Student: The target is a DUF4304 domain-containing protein from Paracoccaceae.

Its sequence is: MAEFAKGTTVTAARSRAEIEDMLGRFGADGFMSGRDGRHVVVAFKARGRQIMFRMTMPDPADHYLTPTGKQRSDADARKAADAEDRRMWRALALSIKAKLVGVEDGIESFEQAFMAHVVMPDGLTLSDHITPRIAEAYDTGSMPPLLPPPAKSS

The starting minibinder, 64 residues long, is: MYKVEVPFPKVSGLSIYVAFPEKNEDAMLEMFDLVFVKSLLPNMSKEEKEEIKKALEEAFEKVR

Structure prediction before any mutation:
Amino acid sequence: MAEFAKGTTVTAARSRAEIEDMLGRFGADGFMSGRDGRHVVVAFKARGRQIMFRMTMPDPADHYLTPTGKQRSDADARKAADAEDRRMWRALALSIKAKLVGVEDGIESFEQAFMAHVVMPDGLTLSDHITPRIAEAYDTGSMPPLLPPPAKSS
Amino acid sequence: MYKVEVPFPKVSGLSIYVAFPEKNEDAMLEMFDLVFVKSLLPNMSKEEKEEIKKALEEAFEKVR
């Protein structure tokens, strides 16, 4: 699956603009993306929820070998990493588009489509909280608590 | 539409892009504080985070 959109010439900035545009048409209340080195965060607010996607962009060091094991120059490794960067942005844009189509066609609710990416009041996503519990359930065959216990009446 | 990309010359490789259909500084700053501080900027000092926040505020005000 890492081959999706391989060789795209669409820039990261154009994919970001496409995401912003489709979210604007959907009625999003705001869009923000930030980059610090290899780390990218894309967030938007819609339907009363904040949604976050995180990406770690490729390191040129991960691209010194071709798929067949041949050595690349520093320039070729950087070029391969840049191409993968563009591919990842394009893949994000297509993923968000697919989710929005599903919401608009009534296949799923907004929260269902973006459930894993909903930002909780602590700044973590729902997936950050639940994913370890899923792993535990599969490892033990038991259902761990996935949500905080209900408030007790006194 | 209020769109701005904010470079941060003091922090190499850092950039933040903002696009909001309404001029709502409070909503923009809420998203920054809730989402971006923890997920993008976890290793920055309190002073650096305040400088970034101030730069976002200034850039957002100037889009008008």
């Amino acid at each position: 699956m890492a081959e999706f959109a391989k060789g795209t010439t669409v820039t990261a900035a154009r994919s970001r603009a496409e995401i912003e545009d489709m979210l604007g048409r959907f009625g999003a209340d705001g869009f923000m993306s930030g980059r610090d080195g290899r780390h990218v965060v894309v967030a938007f607010k819609a339907r009363g929820r904040q949604i976050m996607f995180r990406m770690t962009m490729p390191d040129p060091a991960d691209h010194y070998l071709t798929p067949t094991g041949k050595q690349r120059s520093d320039a070729d490794a950087r070029k391969a990493a840049d191409a993968e960067d563009r591919r990842m942005w394009r893949a994000l844009a297509l993923s968000i588009k697919a989710k929005l189509v599903g919401v608009e066609d009534g296949i799923e609710s907004f929260e269902q489509a973006f459930m894993a990416h909903v930002v909780m009041p602590d700044g973590l996503t729902l997936s950050d909280h639940i994913t370890p519990r899923i792993a535990e359930a599969y490892d033990t065959g038991s259902m761990p608590p996935l949500l905080p216990p209900p408030a007790k009446s006194s | 539409m209020y769109k701005v990309e904010v470079p941060f010359p003091k922090v190499s490789g850092l950039s933040i892009y903002v696009a909001f259909p309404e001029k709502n500084e409070d909503a923009m700053l809420e998203m920054f504080d809730l989402v971006f501080v923890k997920s993008l900027l976890p290793n920055m000092s309190k002073e650096e985070k305040e400088e970034i926040k101030k730069a976002l505020e200034e850039a957002f005000e100037k889009v008008r």

How do they fit together?

Tutor: All structures and outcomes here are computed predictions, with no measurements behind them. The binder's second strand pairs with a target strand, making backbone hydrogen bonds to target Phe31, Ser33, Arg35 and the nearby Gly37. Its first helix lies across the target's sheet, covering Met32, Val41 and Ala43 and reaching the loop from Val119 to Leu124. Binder Lys3 and Glu5 form salt bridges with Glu20 and Arg16 on a target helix.

Student: With that as the working design, what does p.Asn24Gln do?

Tutor: Binder Asn24 sits in a loop and has no lasting contact with the target. The substitution is predicted to be helpful, and it is carried forward. Gln24 rests against target Asp29, probably because its extra methylene gives it the reach.

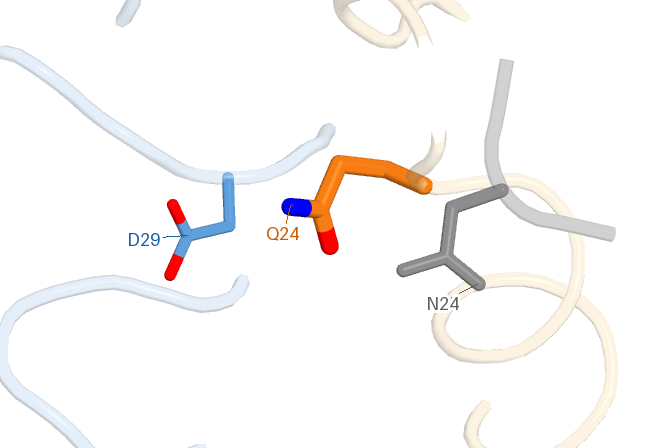
The p.Asn24Gln site near target Asp29, with the old side chain gray, the new one orange and the target residue blue. Each close-up shows one of several predicted models, with close polar atoms joined by dashes; the description keeps to bonds found in a majority of the models.

Student: What about p.Val18Ala together with p.Val35Ile?

Tutor: Val18, on the binder's second strand, touches target Met32, while Val35, on its first helix, touches target Met52 and Val119. This candidate is predicted to be helpful and becomes the working design. Ala18 still meets Met32, and Ile35 adds target Ala43 and Gln50 to its neighbors. Isoleucine may fill that space better, but neither substitution can be credited separately.

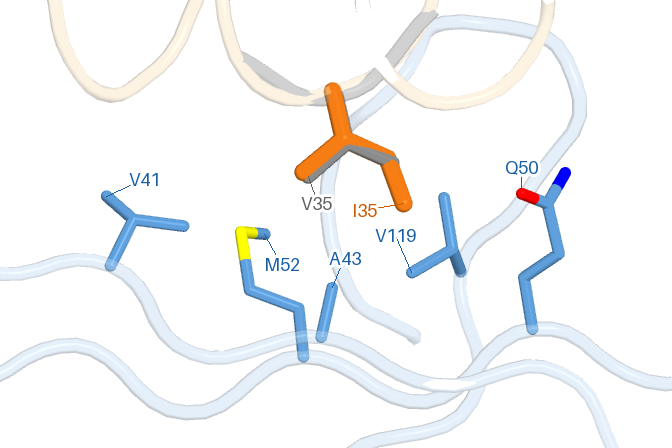
The p.Val35Ile site among target Val41, Ala43, Gln50, Met52 and Val119.

Student: How does p.Ile16His fare?

Tutor: Binder Ile16, on the second strand, also leans on target Met32. Histidine is predicted to be very harmful, so isoleucine stays. The binder can no longer be placed reliably, leaving its contacts unknown. A polar ring plausibly makes a poor partner for methionine's greasy side chain here.

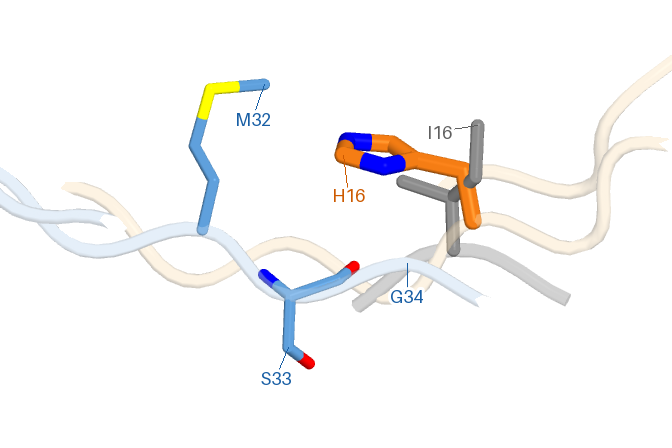
The p.Ile16His site with target Met32, Ser33 and Gly34.

Student: And p.Phe60Gly, in the binder's second helix?

Tutor: Phe60 only grazes target Met32. Its replacement is predicted to be strongly harmful and is dropped. Gly60 makes no stable target contact, and the packing around Met32 rearranges, with binder Ile16 losing touch. Phenylalanine probably supports the binder's own core, where glycine would leave a cavity and loosen the helix.

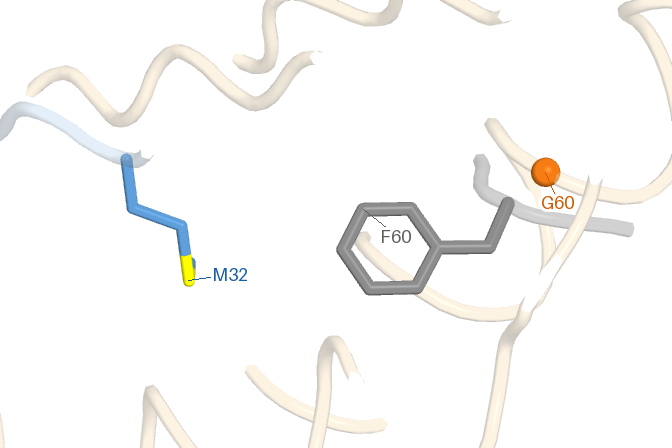
The p.Phe60Gly site with target Met32.

Student: Suppose p.Leu14Gln is paired with p.Met28Ser?

Tutor: Binder Leu14, on the second strand, contacts target Asp36; Met28, on the first helix, covers target Gly30 and Met32. The pair is predicted to be very harmful, and neither is kept. Gln14 touches target Arg35 as well as Asp36, but Ser28 scarcely reaches Met32. Lost hydrophobic cover is a likely cause, though either substitution could contribute.

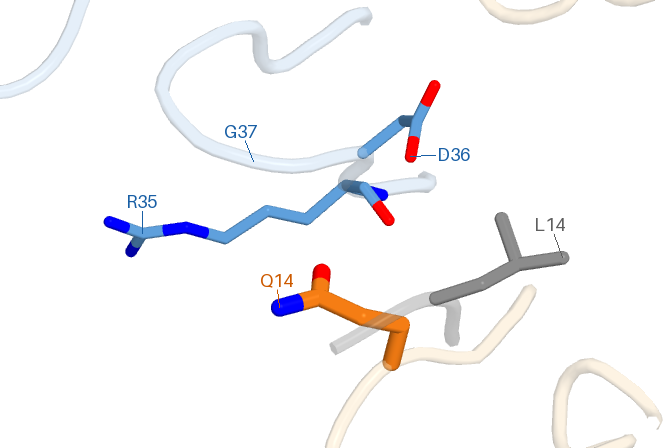
The p.Leu14Gln site beside target Arg35, Asp36 and Gly37.

Student: What happens with p.Phe20Lys and p.Ala27Glu?

Tutor: Binder Phe20, on the second strand, brushes target Asp29 and Gly30, and Ala27, on the first helix, just reaches target Lys45. This candidate is predicted to be harmful and is set aside. Lys20 finds no regular partner. Glu27 forms a salt bridge with Lys45 but lies near the negatively charged Asp29. The binder shifts, losing its backbone hydrogen bond from Ser15 to target Arg35. Repulsion or the missing aromatic ring may outweigh the new bridge.

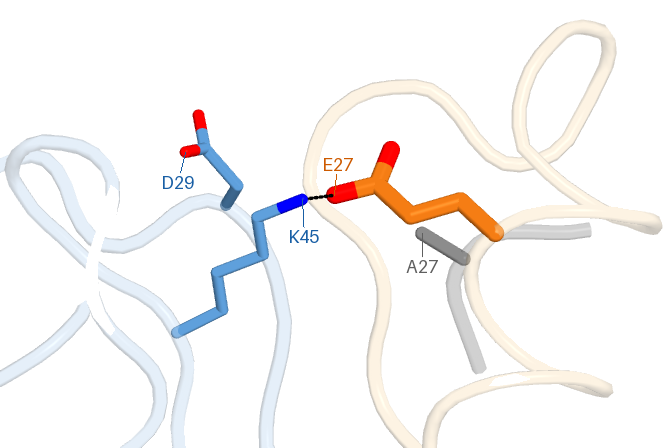
The p.Ala27Glu site with target Asp29 and Lys45.

Student: And p.Ala18Ile with p.Gln24Asn?

Tutor: Binder Ala18 lies against target Met32, and Gln24 against target Asp29. Together these substitutions are predicted to be highly harmful, so the working design stands. Ile18 still touches Met32, while Asn24 loses Asp29. Undoing the earlier gain at position 24 probably costs something, and isoleucine may crowd position 18, but their shares are unknown.

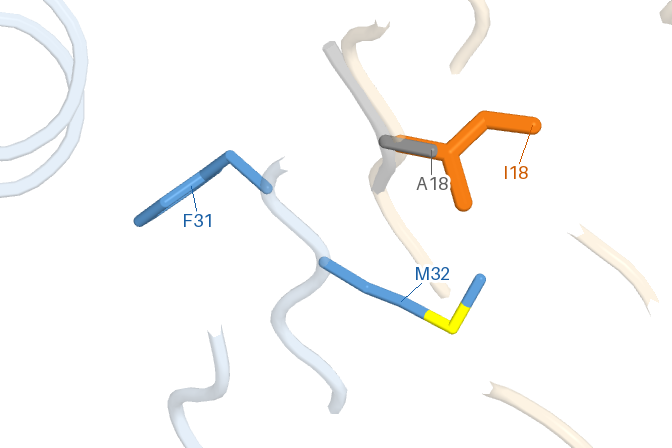
The p.Ala18Ile site beside target Phe31 and Met32.

Student: What does p.Leu34Gln do on the first helix?

Tutor: Binder Leu34 meets Val119 and Gly123 in the target's loop. Glutamine is predicted to be harmless, with no real gain, and is not adopted. It hydrogen-bonds to target Gln50, which may offset the lost loop contacts.

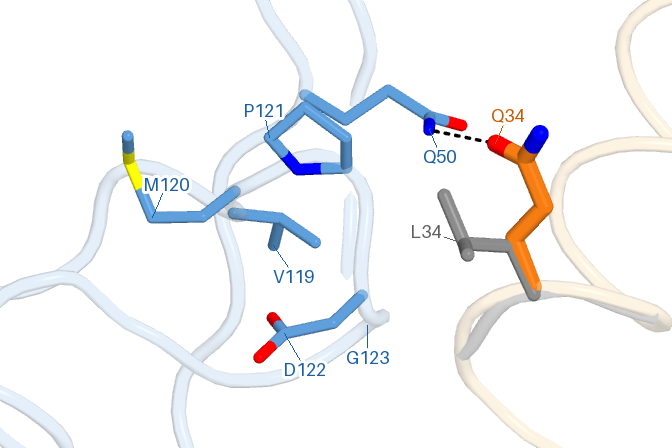
The p.Leu34Gln site with target Gln50 and the loop from Val119 to Gly123.

Student: How about p.Ser39Ala, further along that helix?

Tutor: Binder Ser39 touches target Met52. The change is predicted to be harmless but no improvement, so serine remains. Ala39 touches target Val41 instead, apparently trading one small contact for another.

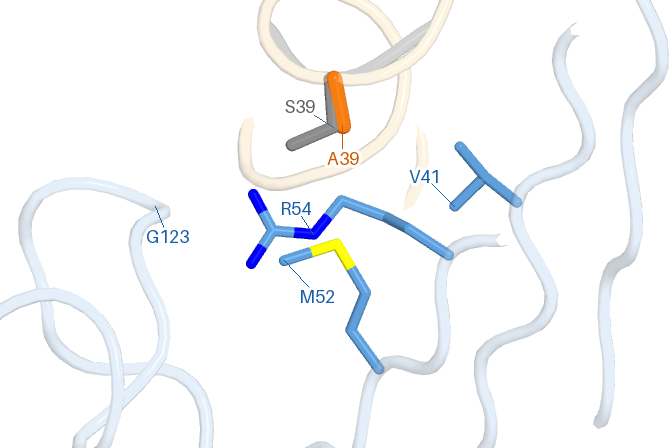
The p.Ser39Ala site among target Val41, Met52, Arg54 and Gly123.

Student: What if p.Met28Leu accompanies p.Leu34Gln?

Tutor: Binder Met28 covers target Gly30 and Met32, and Leu34 meets target Val119 and Gly123. The combination is predicted to be harmful and is discarded. Leu28 keeps the same partners, and Gln34 again bonds to target Gln50. Since p.Leu34Gln alone makes little difference, suspicion falls on Leu28. The contacts don't explain the loss, but branched leucine may fit less well than flexible methionine.

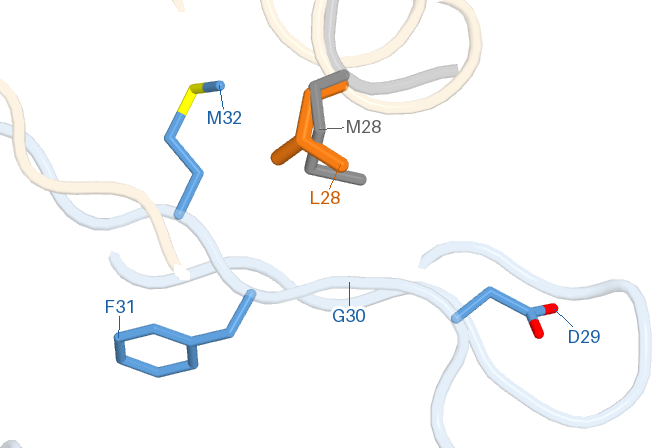
The p.Met28Leu site along target Asp29, Gly30, Phe31 and Met32.

Student: What comes of p.Leu41Phe?

Tutor: Binder Leu41, in the loop after the first helix, has a glancing contact with target Asp36. Phenylalanine is predicted to be very harmful and is rejected. It meets Asp36 more fully, but binder Met28, Met31 and Leu34 lose target Gly30, Lys45 and Gly123, respectively. Accommodating the ring may disturb how the helix sits.

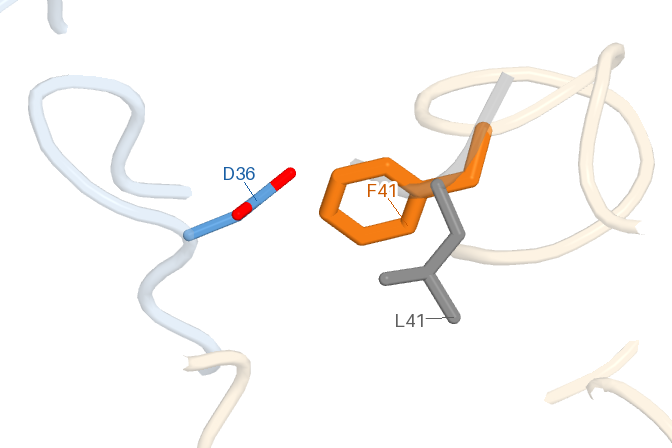
The p.Leu41Phe site with target Asp36.

Student: And p.Glu5Asn, on the first strand?

Tutor: In the working design, binder Glu5 is only marginally in contact with target Arg16. Asparagine is predicted to be harmless, leaving things much as they are, and is not taken up. Asn5 has no persistent partner, suggesting that this charge pair contributes little.

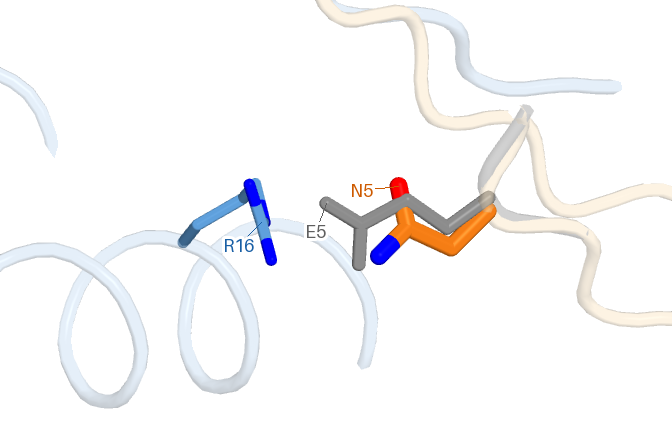
The p.Glu5Asn site with target Arg16.

Student: What about p.Lys3Ser, on the same strand?

Tutor: Binder Lys3 forms a salt bridge with target Glu20. This candidate too is predicted to be harmless without being better, so lysine stays. Ser3 loses the bridge. Exposed charge pairs often add little because water competes for both partners, which may apply here.

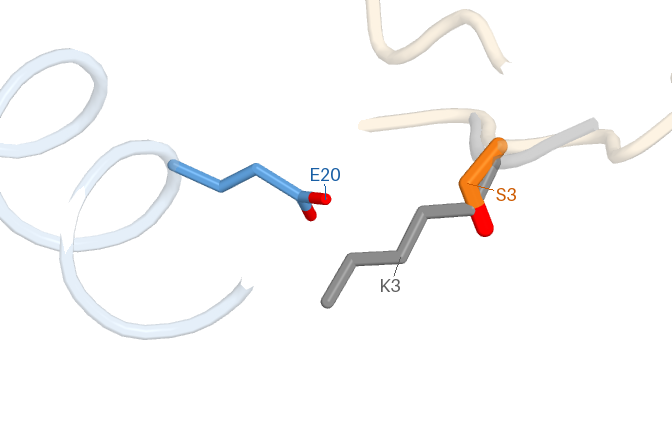
The p.Lys3Ser site with target Glu20.

Student: How does p.Leu34Val compare?

Tutor: Binder Leu34 still rests on target Val119 and Gly123. Valine is predicted to be harmless, about level with leucine, which is retained. Val34 skims target Gln50, Val119, Met120, Pro121 and Gly123, so snug packing here seems dispensable.

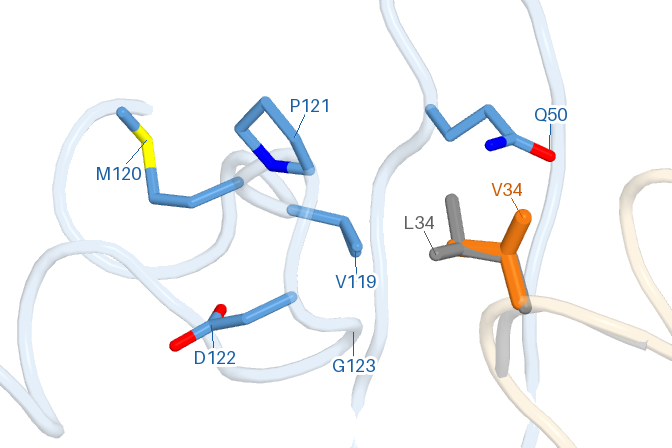
The p.Leu34Val site with target Gln50 and the loop from Val119 to Gly123.

Student: And p.Phe32Met combined with p.Leu34Tyr?

Tutor: On the binder's first helix, Phe32 presses against target Met32, and Leu34 against the target's loop. The pair is predicted to be severely harmful and is not kept. No trustworthy placement emerges, so there are no new contacts to read. Tolerance of glutamine and valine at position 34 points toward the loss of Phe32, but bulky tyrosine could also be responsible.

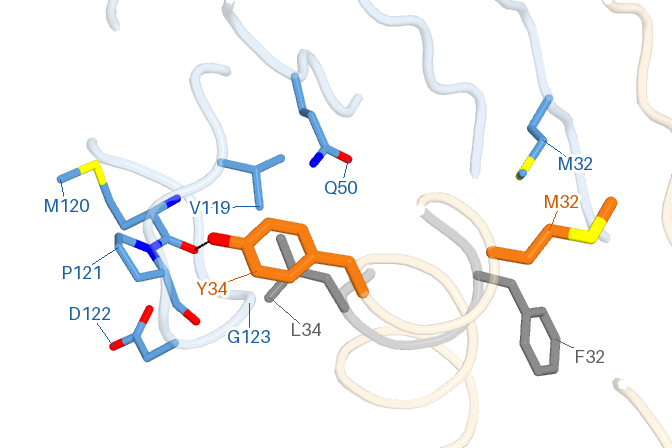
The p.Phe32Met and p.Leu34Tyr sites with target Met32, Gln50 and the loop from Val119 to Gly123.

Student: What does p.Met44Tyr do?

Tutor: Binder Met44, in the loop after the first helix, hardly reaches target Asp36. Tyrosine is predicted to be helpful and joins the working design. Tyr44 both lies against Asp36 and hydrogen-bonds to it. A rigid ring presenting a hydroxyl to the carboxylate probably explains the gain.

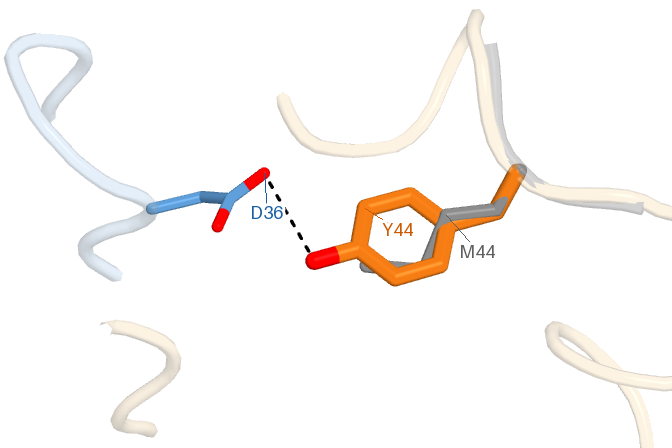
The p.Met44Tyr site with target Asp36.

Student: And p.Lys38Pro?

Tutor: Binder Lys38, late in the first helix, hydrogen-bonds to the backbone of target Asp122 and touches target Leu124. Proline is predicted to be harmless, though it offers no advantage and is left out. Pro38 loses both contacts, while binder Met28 gains one with target Phe31. Proline usually strains a helix, and the contacts don't clearly explain this tolerance.

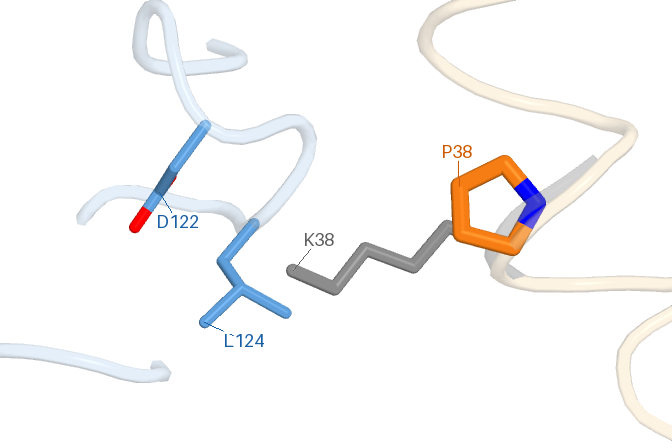
The p.Lys38Pro site with target Asp122 and Leu124.

Student: Which design comes out best overall?

Tutor: The one carrying p.Val18Ala, p.Asn24Gln, p.Val35Ile and p.Met44Tyr. It is predicted to be far better than the start, with a confidently modelled interface.

Its sequence is: MYKVEVPFPKVSGLSIYAAFPEKQEDAMLEMFDLIFVKSLLPNYSKEEKEEIKKALEEAFEKVR

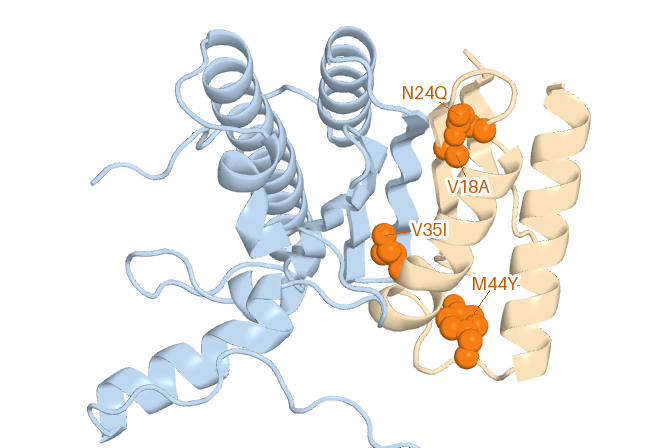
The whole final complex, with the target pale blue, the binder pale orange and side chains that differ from the start as orange spheres.

Student: So what does this target want from a binder?

Tutor: The predictions favor a strand paired with the target's backbone from Phe31 to Gly37, and hydrophobic cover around target Met32. That means keeping binder Ile16, Met28 and Phe32, with Phe60 probably supporting them. Binder Tyr17, Phe36 and Leu40 also make broad contacts, though no candidate tests them. Small Ala18 and larger Ile35 are favored as a pair. At the edges, the predictions favor neutral polar side chains long enough to reach the target's aspartates: Gln24 for Asp29, although that contact is not steady in the final model, and Tyr44 for Asp36.

Binder positions 3, 5, 38 and 39 each tolerate the substitution tried, and position 34 accepts glutamine or valine. The predictions argue against histidine at 16, phenylalanine at 41 and glycine at 60. Less certainly, because they come from pairs, they also discourage replacing Met28 or Phe32, adding bulk at 18, and introducing charges at 20 and 27. An added contact appears worthwhile only if the strand pairing and hydrophobic center stay well seated.